# Reading an antibody interface on a Planctomycetota periplasmic protein

Picture a helical face, the strands beside it and a loop running toward the end of the chain. This surface belongs to our target, a periplasmic protein from Planctomycetota, and the binder modelled over it is an antibody Fv. All the structures and binding outcomes here come from computation, and none from measurement.

The target sequence: MPLFDATLAERVGSAIQTNPYLSGRTLRFEAHEGRITLNGVVASYFQKQMAQEVLKRVEGVEQIENQLEVSWC

The starting antibody: VH: EVQLVQSGAEVKKPGASVKVSCKASGYTSTRVANHWVRQAPGQGLEWIGGISPSNGKTFYRRKFQGRVTMTADTSTSTVYMELSSLRSEDTAVYYCARETSTTVSGLFYWGQGTLVTVSS VL: DVQVTQSPSSLSASVGDRVTITCRSSQSLLELEFFENHSWYLHKPGKAPQLLIYEASNRASGVPDRFSGSGSGTDFTLTISSLQPEDFATYYCQQFFGDELTFGQGTKVEIK

Binder residues are marked heavy or light and numbered sequentially along each chain; all others belong to the target. Each candidate is made from the best design so far, the incumbent, and compared with it.

## The CDR3 loops and heavy CDR2

The starting antibody has no reliable placement on the target, so we have no contacts to reason from. Does heavy Ser101Asp/light Phe96Asp enhance binding?

No, it reduces predicted binding. The candidate, with an added negative charge in each CDR3, also lacks a reliable placement, so contacts cannot explain the result.

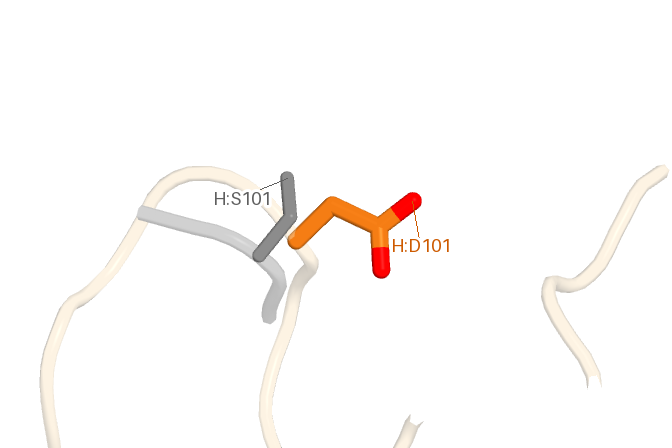
Heavy Ser101Asp, with the old binder laid onto the new pose and no target residue near enough to draw; close-ups show old side chains gray, new ones orange and target residues blue. Here and below, any dashes link polar atoms that lie close in one sampled model; the text follows the consensus of the predictions, so the two can differ.

Heavy Lys57, in CDR2, likewise has no partners we can assign. Does heavy Lys57Tyr leave binding intact?

Yes, and the model says it improves it, making this candidate the incumbent. A credible complex emerges, with the tyrosine against target Val70 and Trp72. An aromatic ring probably suits this nonpolar stretch of loop better than a flexible, charged lysine.

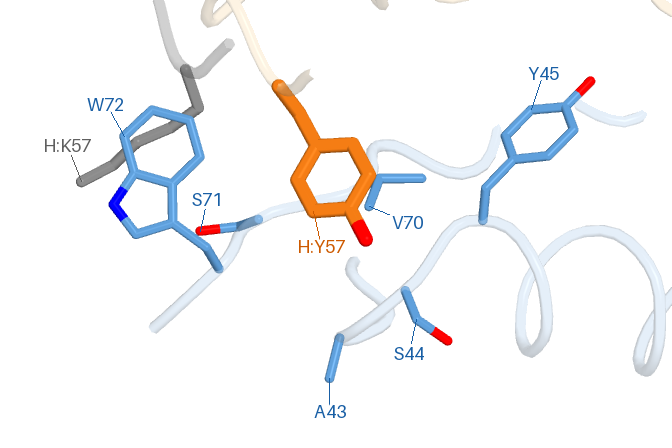
Heavy Lys57Tyr with target Val70, Ser71, Trp72 and Ala43 through Tyr45.

## Around target Tyr45 and Phe46

In the CDR3 loops, heavy Glu99 rests against target Tyr45 and hydrogen-bonds to it, while light Asp99 bonds to the backbone of Phe46. Is heavy Glu99Asp/light Asp99Asn a weaker or stronger partner for the target?

Much weaker, the prediction says, and the pose becomes uncertain. The shorter acid may fail to reach Tyr45, or the neutral amide may hold the backbone less well. We cannot tell which substitution matters more.

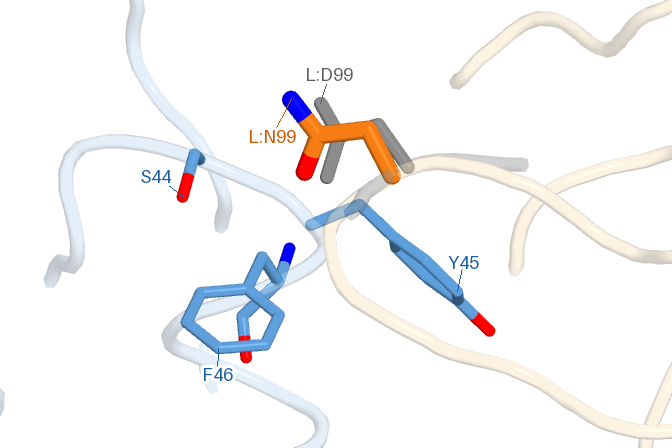
Light Asp99Asn, laid onto the earlier pose, with target Ser44, Tyr45 and Phe46.

Light Phe96, in CDR3, lies against target Tyr45 and Gln49. Does light Phe96His enhance binding?

No, it sharply reduces computed binding, and no dependable pose remains. Histidine keeps a ring, but one that is smaller and more polar, and it plausibly cannot reproduce phenylalanine's packing.

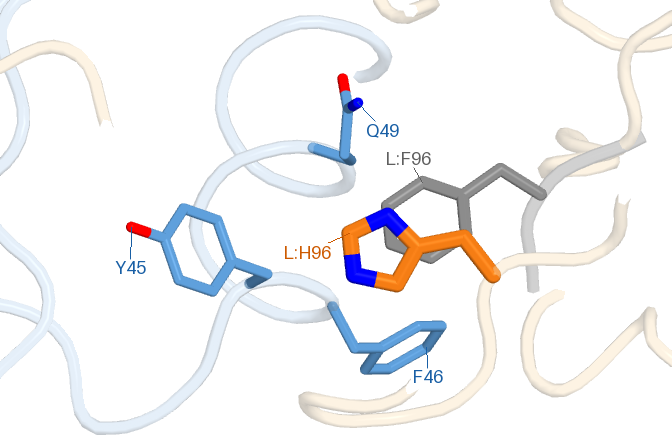
Light Phe96His with target Tyr45, Phe46 and Gln49.

## The charged flanks

In light CDR1, light Glu31 only grazes target Tyr21, whereas light Phe35 leans on Met50 and Glu53. Does light Glu31Pro/Phe35Pro leave binding intact?

No, it is predicted to impair binding, and the model cannot place the candidate with assurance. The prolines may distort the loop, and an aromatic contact is removed as well, but neither substitution can be blamed alone.

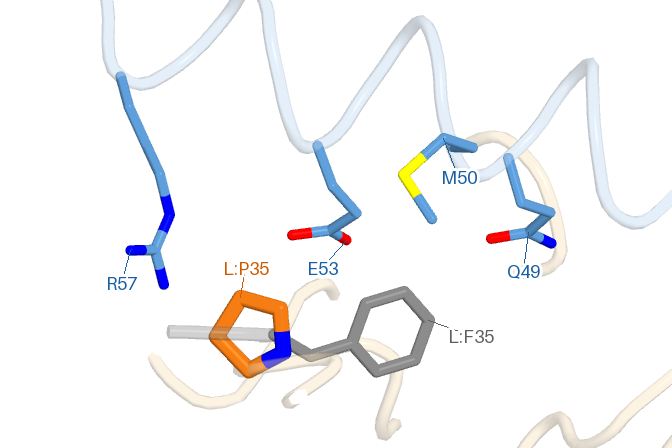
Light Phe35Pro with target Gln49, Met50, Glu53 and Arg57.

Heavy Arg31, in CDR1, forms a salt bridge with target Glu69, lies along Gln67, and hydrogen-bonds to Asn39 and the Gln67 backbone; its own backbone bonds to Lys48. Light Gly98, in CDR3, just brushes Phe46. Is heavy Arg31Glu/light Gly98Arg a weaker or stronger partner?

Far weaker, it appears from the model, with no settled pose. Putting an acid opposite Glu69 is the natural suspect, although the bulky new light-chain arginine may contribute.

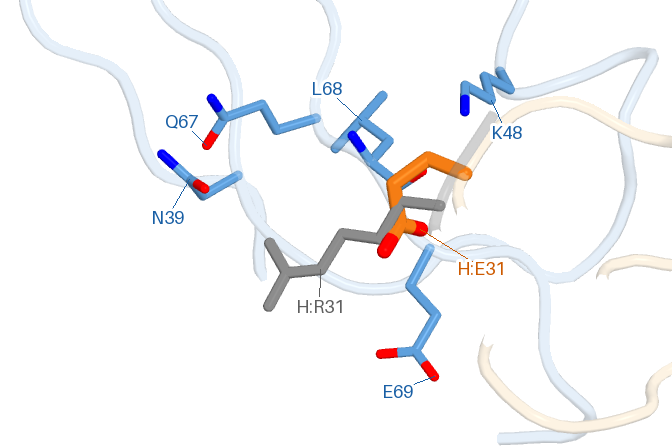
Heavy Arg31Glu with target Asn39, Lys48, Gln67, Leu68 and Glu69.

Light Glu55, in CDR2, hydrogen-bonds to Gln52 on the target helix. Does light Glu55Arg enhance binding?

No, modelled binding falls, and the placement becomes unreliable. Arginine's side chain cannot accept a hydrogen bond as glutamate's does, and its positive charge may be unwelcome near target Lys56.

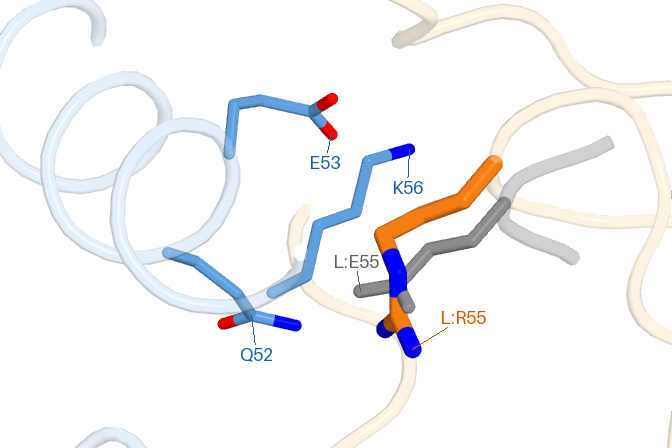
Light Glu55Arg with target Gln52, Glu53 and Lys56.

## The first turns of the helix

Return to light Phe96, still resting on target Tyr45 and Gln49 in the incumbent. Does light Phe96Tyr leave binding intact?

No, the calculation says it impairs binding, and it yields no trustworthy pose. Only a hydroxyl has been added. Together with the histidine result, this suggests a site that prefers a wholly nonpolar ring.

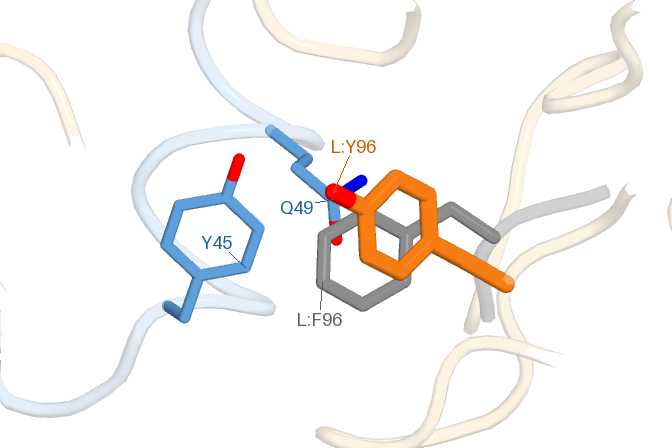
Light Phe96Tyr with target Tyr45 and Gln49.

Heavy Ser105, in CDR3, hydrogen-bonds through its backbone to target Tyr45, which light Phe96 also touches. Is heavy Ser105Val/light Phe96Leu a weaker or stronger partner?

Weaker, by prediction, and its position on the target is unresolved. Leucine is nonpolar but lacks a flat face, while branched valine may disturb the heavy loop. Either could account for the loss.

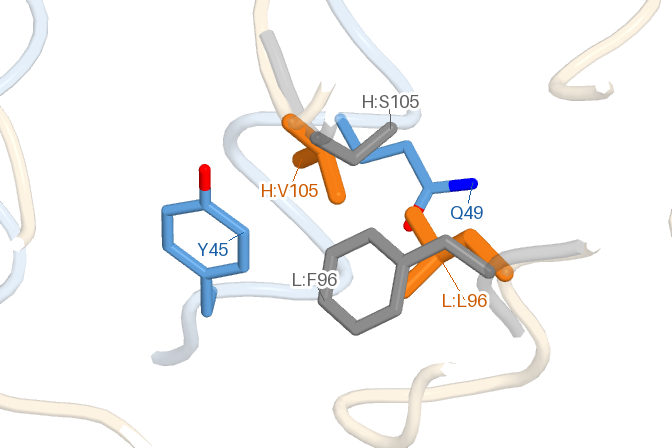
Heavy Ser105Val/light Phe96Leu, laid onto the earlier pose, with target Tyr45 and Gln49.

Heavy Ala33, in CDR1, also sits against target Tyr45. Does heavy Ala33Ile enhance binding?

Yes, it greatly enhances predicted binding, and it joins heavy Tyr57 in the incumbent. Isoleucine touches the same Tyr45, probably filling space that alanine leaves empty. Elsewhere, heavy Ser54 and heavy Asn55 gain hydrogen bonds to Glu69, and heavy Tyr57 reaches Ser71, suggesting that the neighbouring loop seats better too.

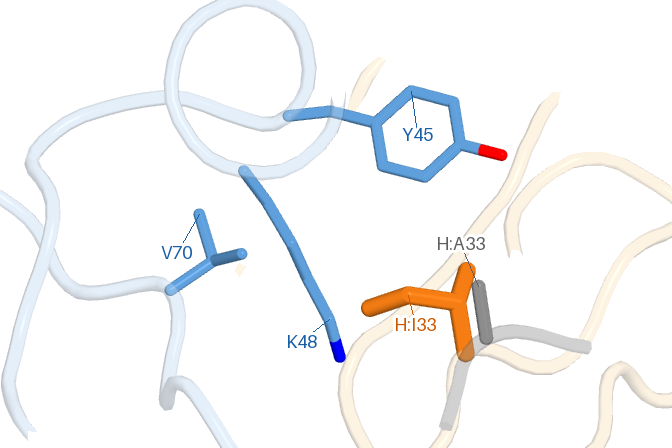
Heavy Ala33Ile with target Tyr45, Lys48 and Val70.

## The strand, the terminal loop and the light-chain rim

Heavy Ser101, in CDR3, makes a backbone-to-backbone hydrogen bond with Asn66 on a target strand. Does heavy Ser101Thr leave binding intact?

Yes, essentially untouched in the model, so the incumbent stays. Threonine keeps the backbone bond and adds contact with Glu65, while heavy Ser54 loses its bond to Glu69. The gain and loss may offset each other.

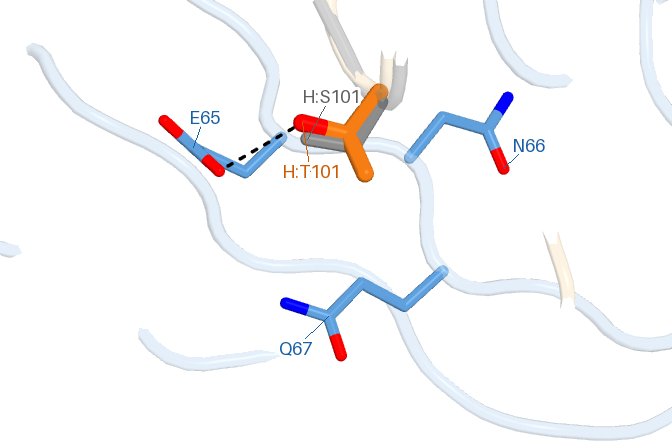
Heavy Ser101Thr with target Glu65, Asn66 and Gln67.

Light Glu31 has no lasting contact with the target in this incumbent. Is light Glu31Leu a weaker or stronger partner?

Apparently neither, as computed, and it is not kept. Leucine finds no steady partner either, which probably explains the tolerance. Heavy Arg31 loses its bond to the Gln67 backbone at no evident cost.

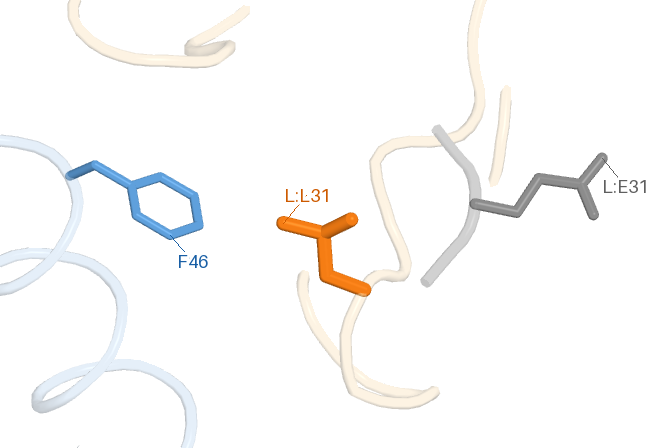
Light Glu31Leu, with the old binder laid onto the new pose, and target Phe46.

In CDR2, heavy Asn55 hydrogen-bonds to target Glu69 and the Val70 backbone, while heavy Ser101 still pairs with Asn66. Does heavy Asn55Ser/Ser101Thr enhance binding?

Yes, binding is expected to improve, and both substitutions enter the incumbent. Heavy Ser55 keeps the Val70 bond and nestles against Glu69 and Ser71; heavy Thr101 keeps the Asn66 bond and touches Glu65. Heavy Tyr57 gains contact with Ser44 and heavy Val104 with Lys48, although heavy Ser54 loses its Glu69 bond. Since the threonine alone makes little difference, the smaller serine probably allows a closer fit, by itself or with the threonine's help.

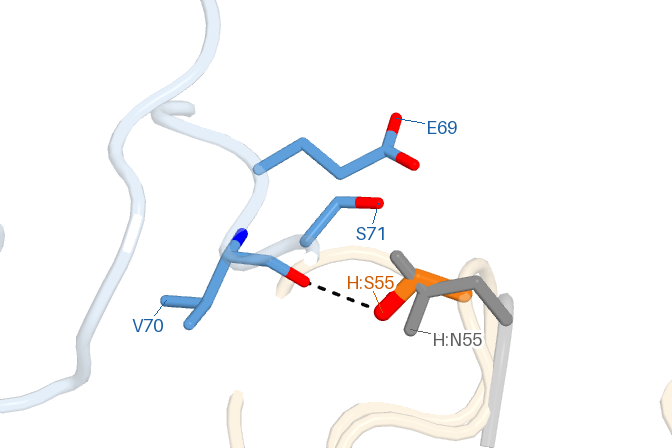
Heavy Asn55Ser with target Glu69, Val70 and Ser71.

Light Gly98 makes only glancing contact with target Phe46. Does light Gly98Lys leave binding intact?

Yes, predicted binding hardly moves, and the incumbent stands. The lysine has no persistent target contact and may face solvent. Light Phe35 replaces light Phe34 against Met50, and light Asp99 gains a bond to the Tyr45 backbone. Tolerance of a long, positive side chain here strengthens our earlier suspicion of heavy Arg31Glu, without proving it.

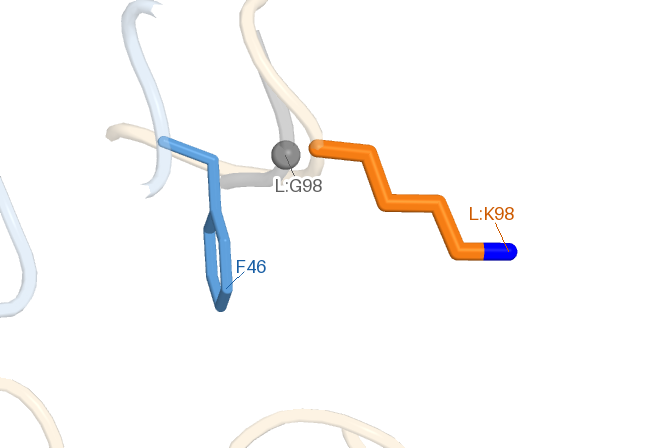
Light Gly98Lys with target Phe46.

Heavy Tyr57 now lies across target Ser44, Val70, Ser71 and Trp72. Is heavy Tyr57Phe a weaker or stronger partner?

Neither, the model suggests, so tyrosine stays. Phenylalanine keeps the contacts with Val70, Ser71 and Trp72 but gives up Ser44, and light Phe34 loses touch with Met50. The ring seems to matter more than its hydroxyl, whereas at light position 96 the same difference is consequential.

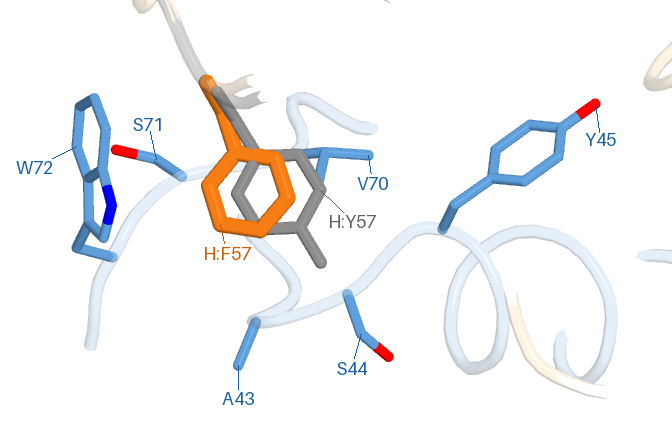
Heavy Tyr57Phe with target Val70, Ser71, Trp72 and Ala43 through Tyr45.

Light Leu30, in CDR1, has no consistent partner on the target. Does light Leu30Pro enhance binding?

No, computed binding is about the same, and the candidate is set aside. The proline also stays clear of steady contact. Light Phe34 picks up Arg57 and light Phe35 picks up Met50, while heavy Val104 loses Lys48, so the packing appears to shift without net benefit.

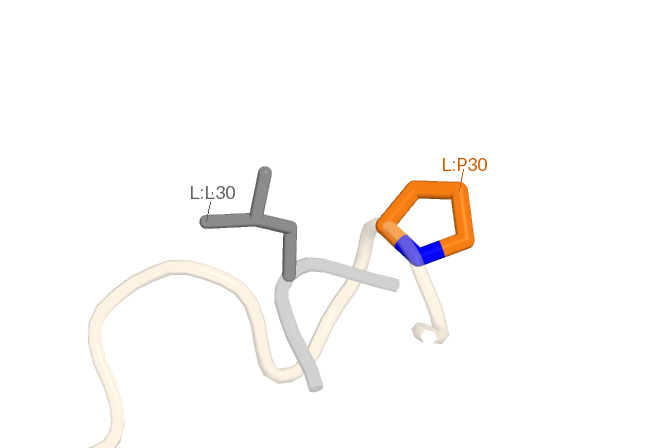
Light Leu30Pro, with the old binder laid onto the new pose and no target residue near enough to draw.

## The whole interface

The best design overall carries heavy Ala33Ile/Asn55Ser/Lys57Tyr/Ser101Thr with an unchanged light chain. It is predicted to bind far better than the starting antibody, through a confidently modelled interface.

Its sequence: VH: EVQLVQSGAEVKKPGASVKVSCKASGYTSTRVINHWVRQAPGQGLEWIGGISPSSGYTFYRRKFQGRVTMTADTSTSTVYMELSSLRSEDTAVYYCARETTTTVSGLFYWGQGTLVTVSS VL: DVQVTQSPSSLSASVGDRVTITCRSSQSLLELEFFENHSWYLHKPGKAPQLLIYEASNRASGVPDRFSGSGSGTDFTLTISSLQPEDFATYYCQQFFGDELTFGQGTKVEIK

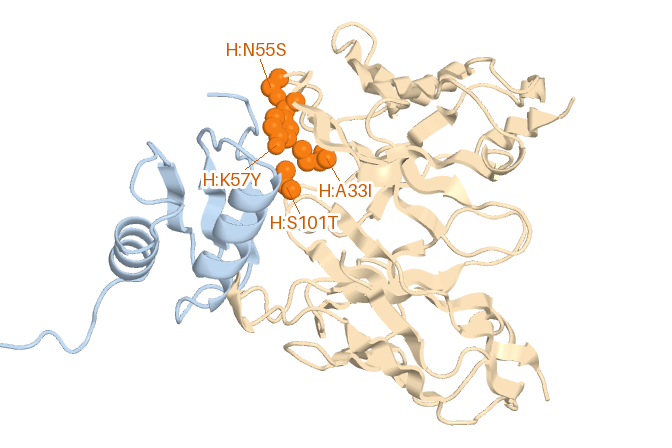
The final complex, with the target pale blue, the binder pale orange and the side chains that differ from the start as orange spheres.

So what does this target want? The predictions favor nonpolar packing around Tyr45, with isoleucine at heavy 33 and phenylalanine at light 96, and an aromatic ring, tyrosine or phenylalanine, at heavy 57 against Val70 and Trp72. They also favor serine at heavy 55 together with threonine at heavy 101, both hydrogen-bonded to target backbone.

Charged residues complete the modelled interface. Heavy Arg31 pairs with Glu69, light Glu55 meets Gln52 and Lys56, heavy Glu99 bonds to Tyr45, and light Asp99 holds the Phe46 backbone. Of these, only light Glu55 is tested alone, so the case for the others is less certain. Light positions 30, 31 and 98 tolerate the single substitutions tried but gain nothing from them.

The predictions argue against polar rings at light 96 and against reversing the charge at light 55 or, probably, heavy 31. On the evidence of paired substitutions, they also discourage prolines at light 31 and 35 together, valine at heavy 105 with leucine at light 96, and even conservative changes to the two acids at heavy 99 and light 99.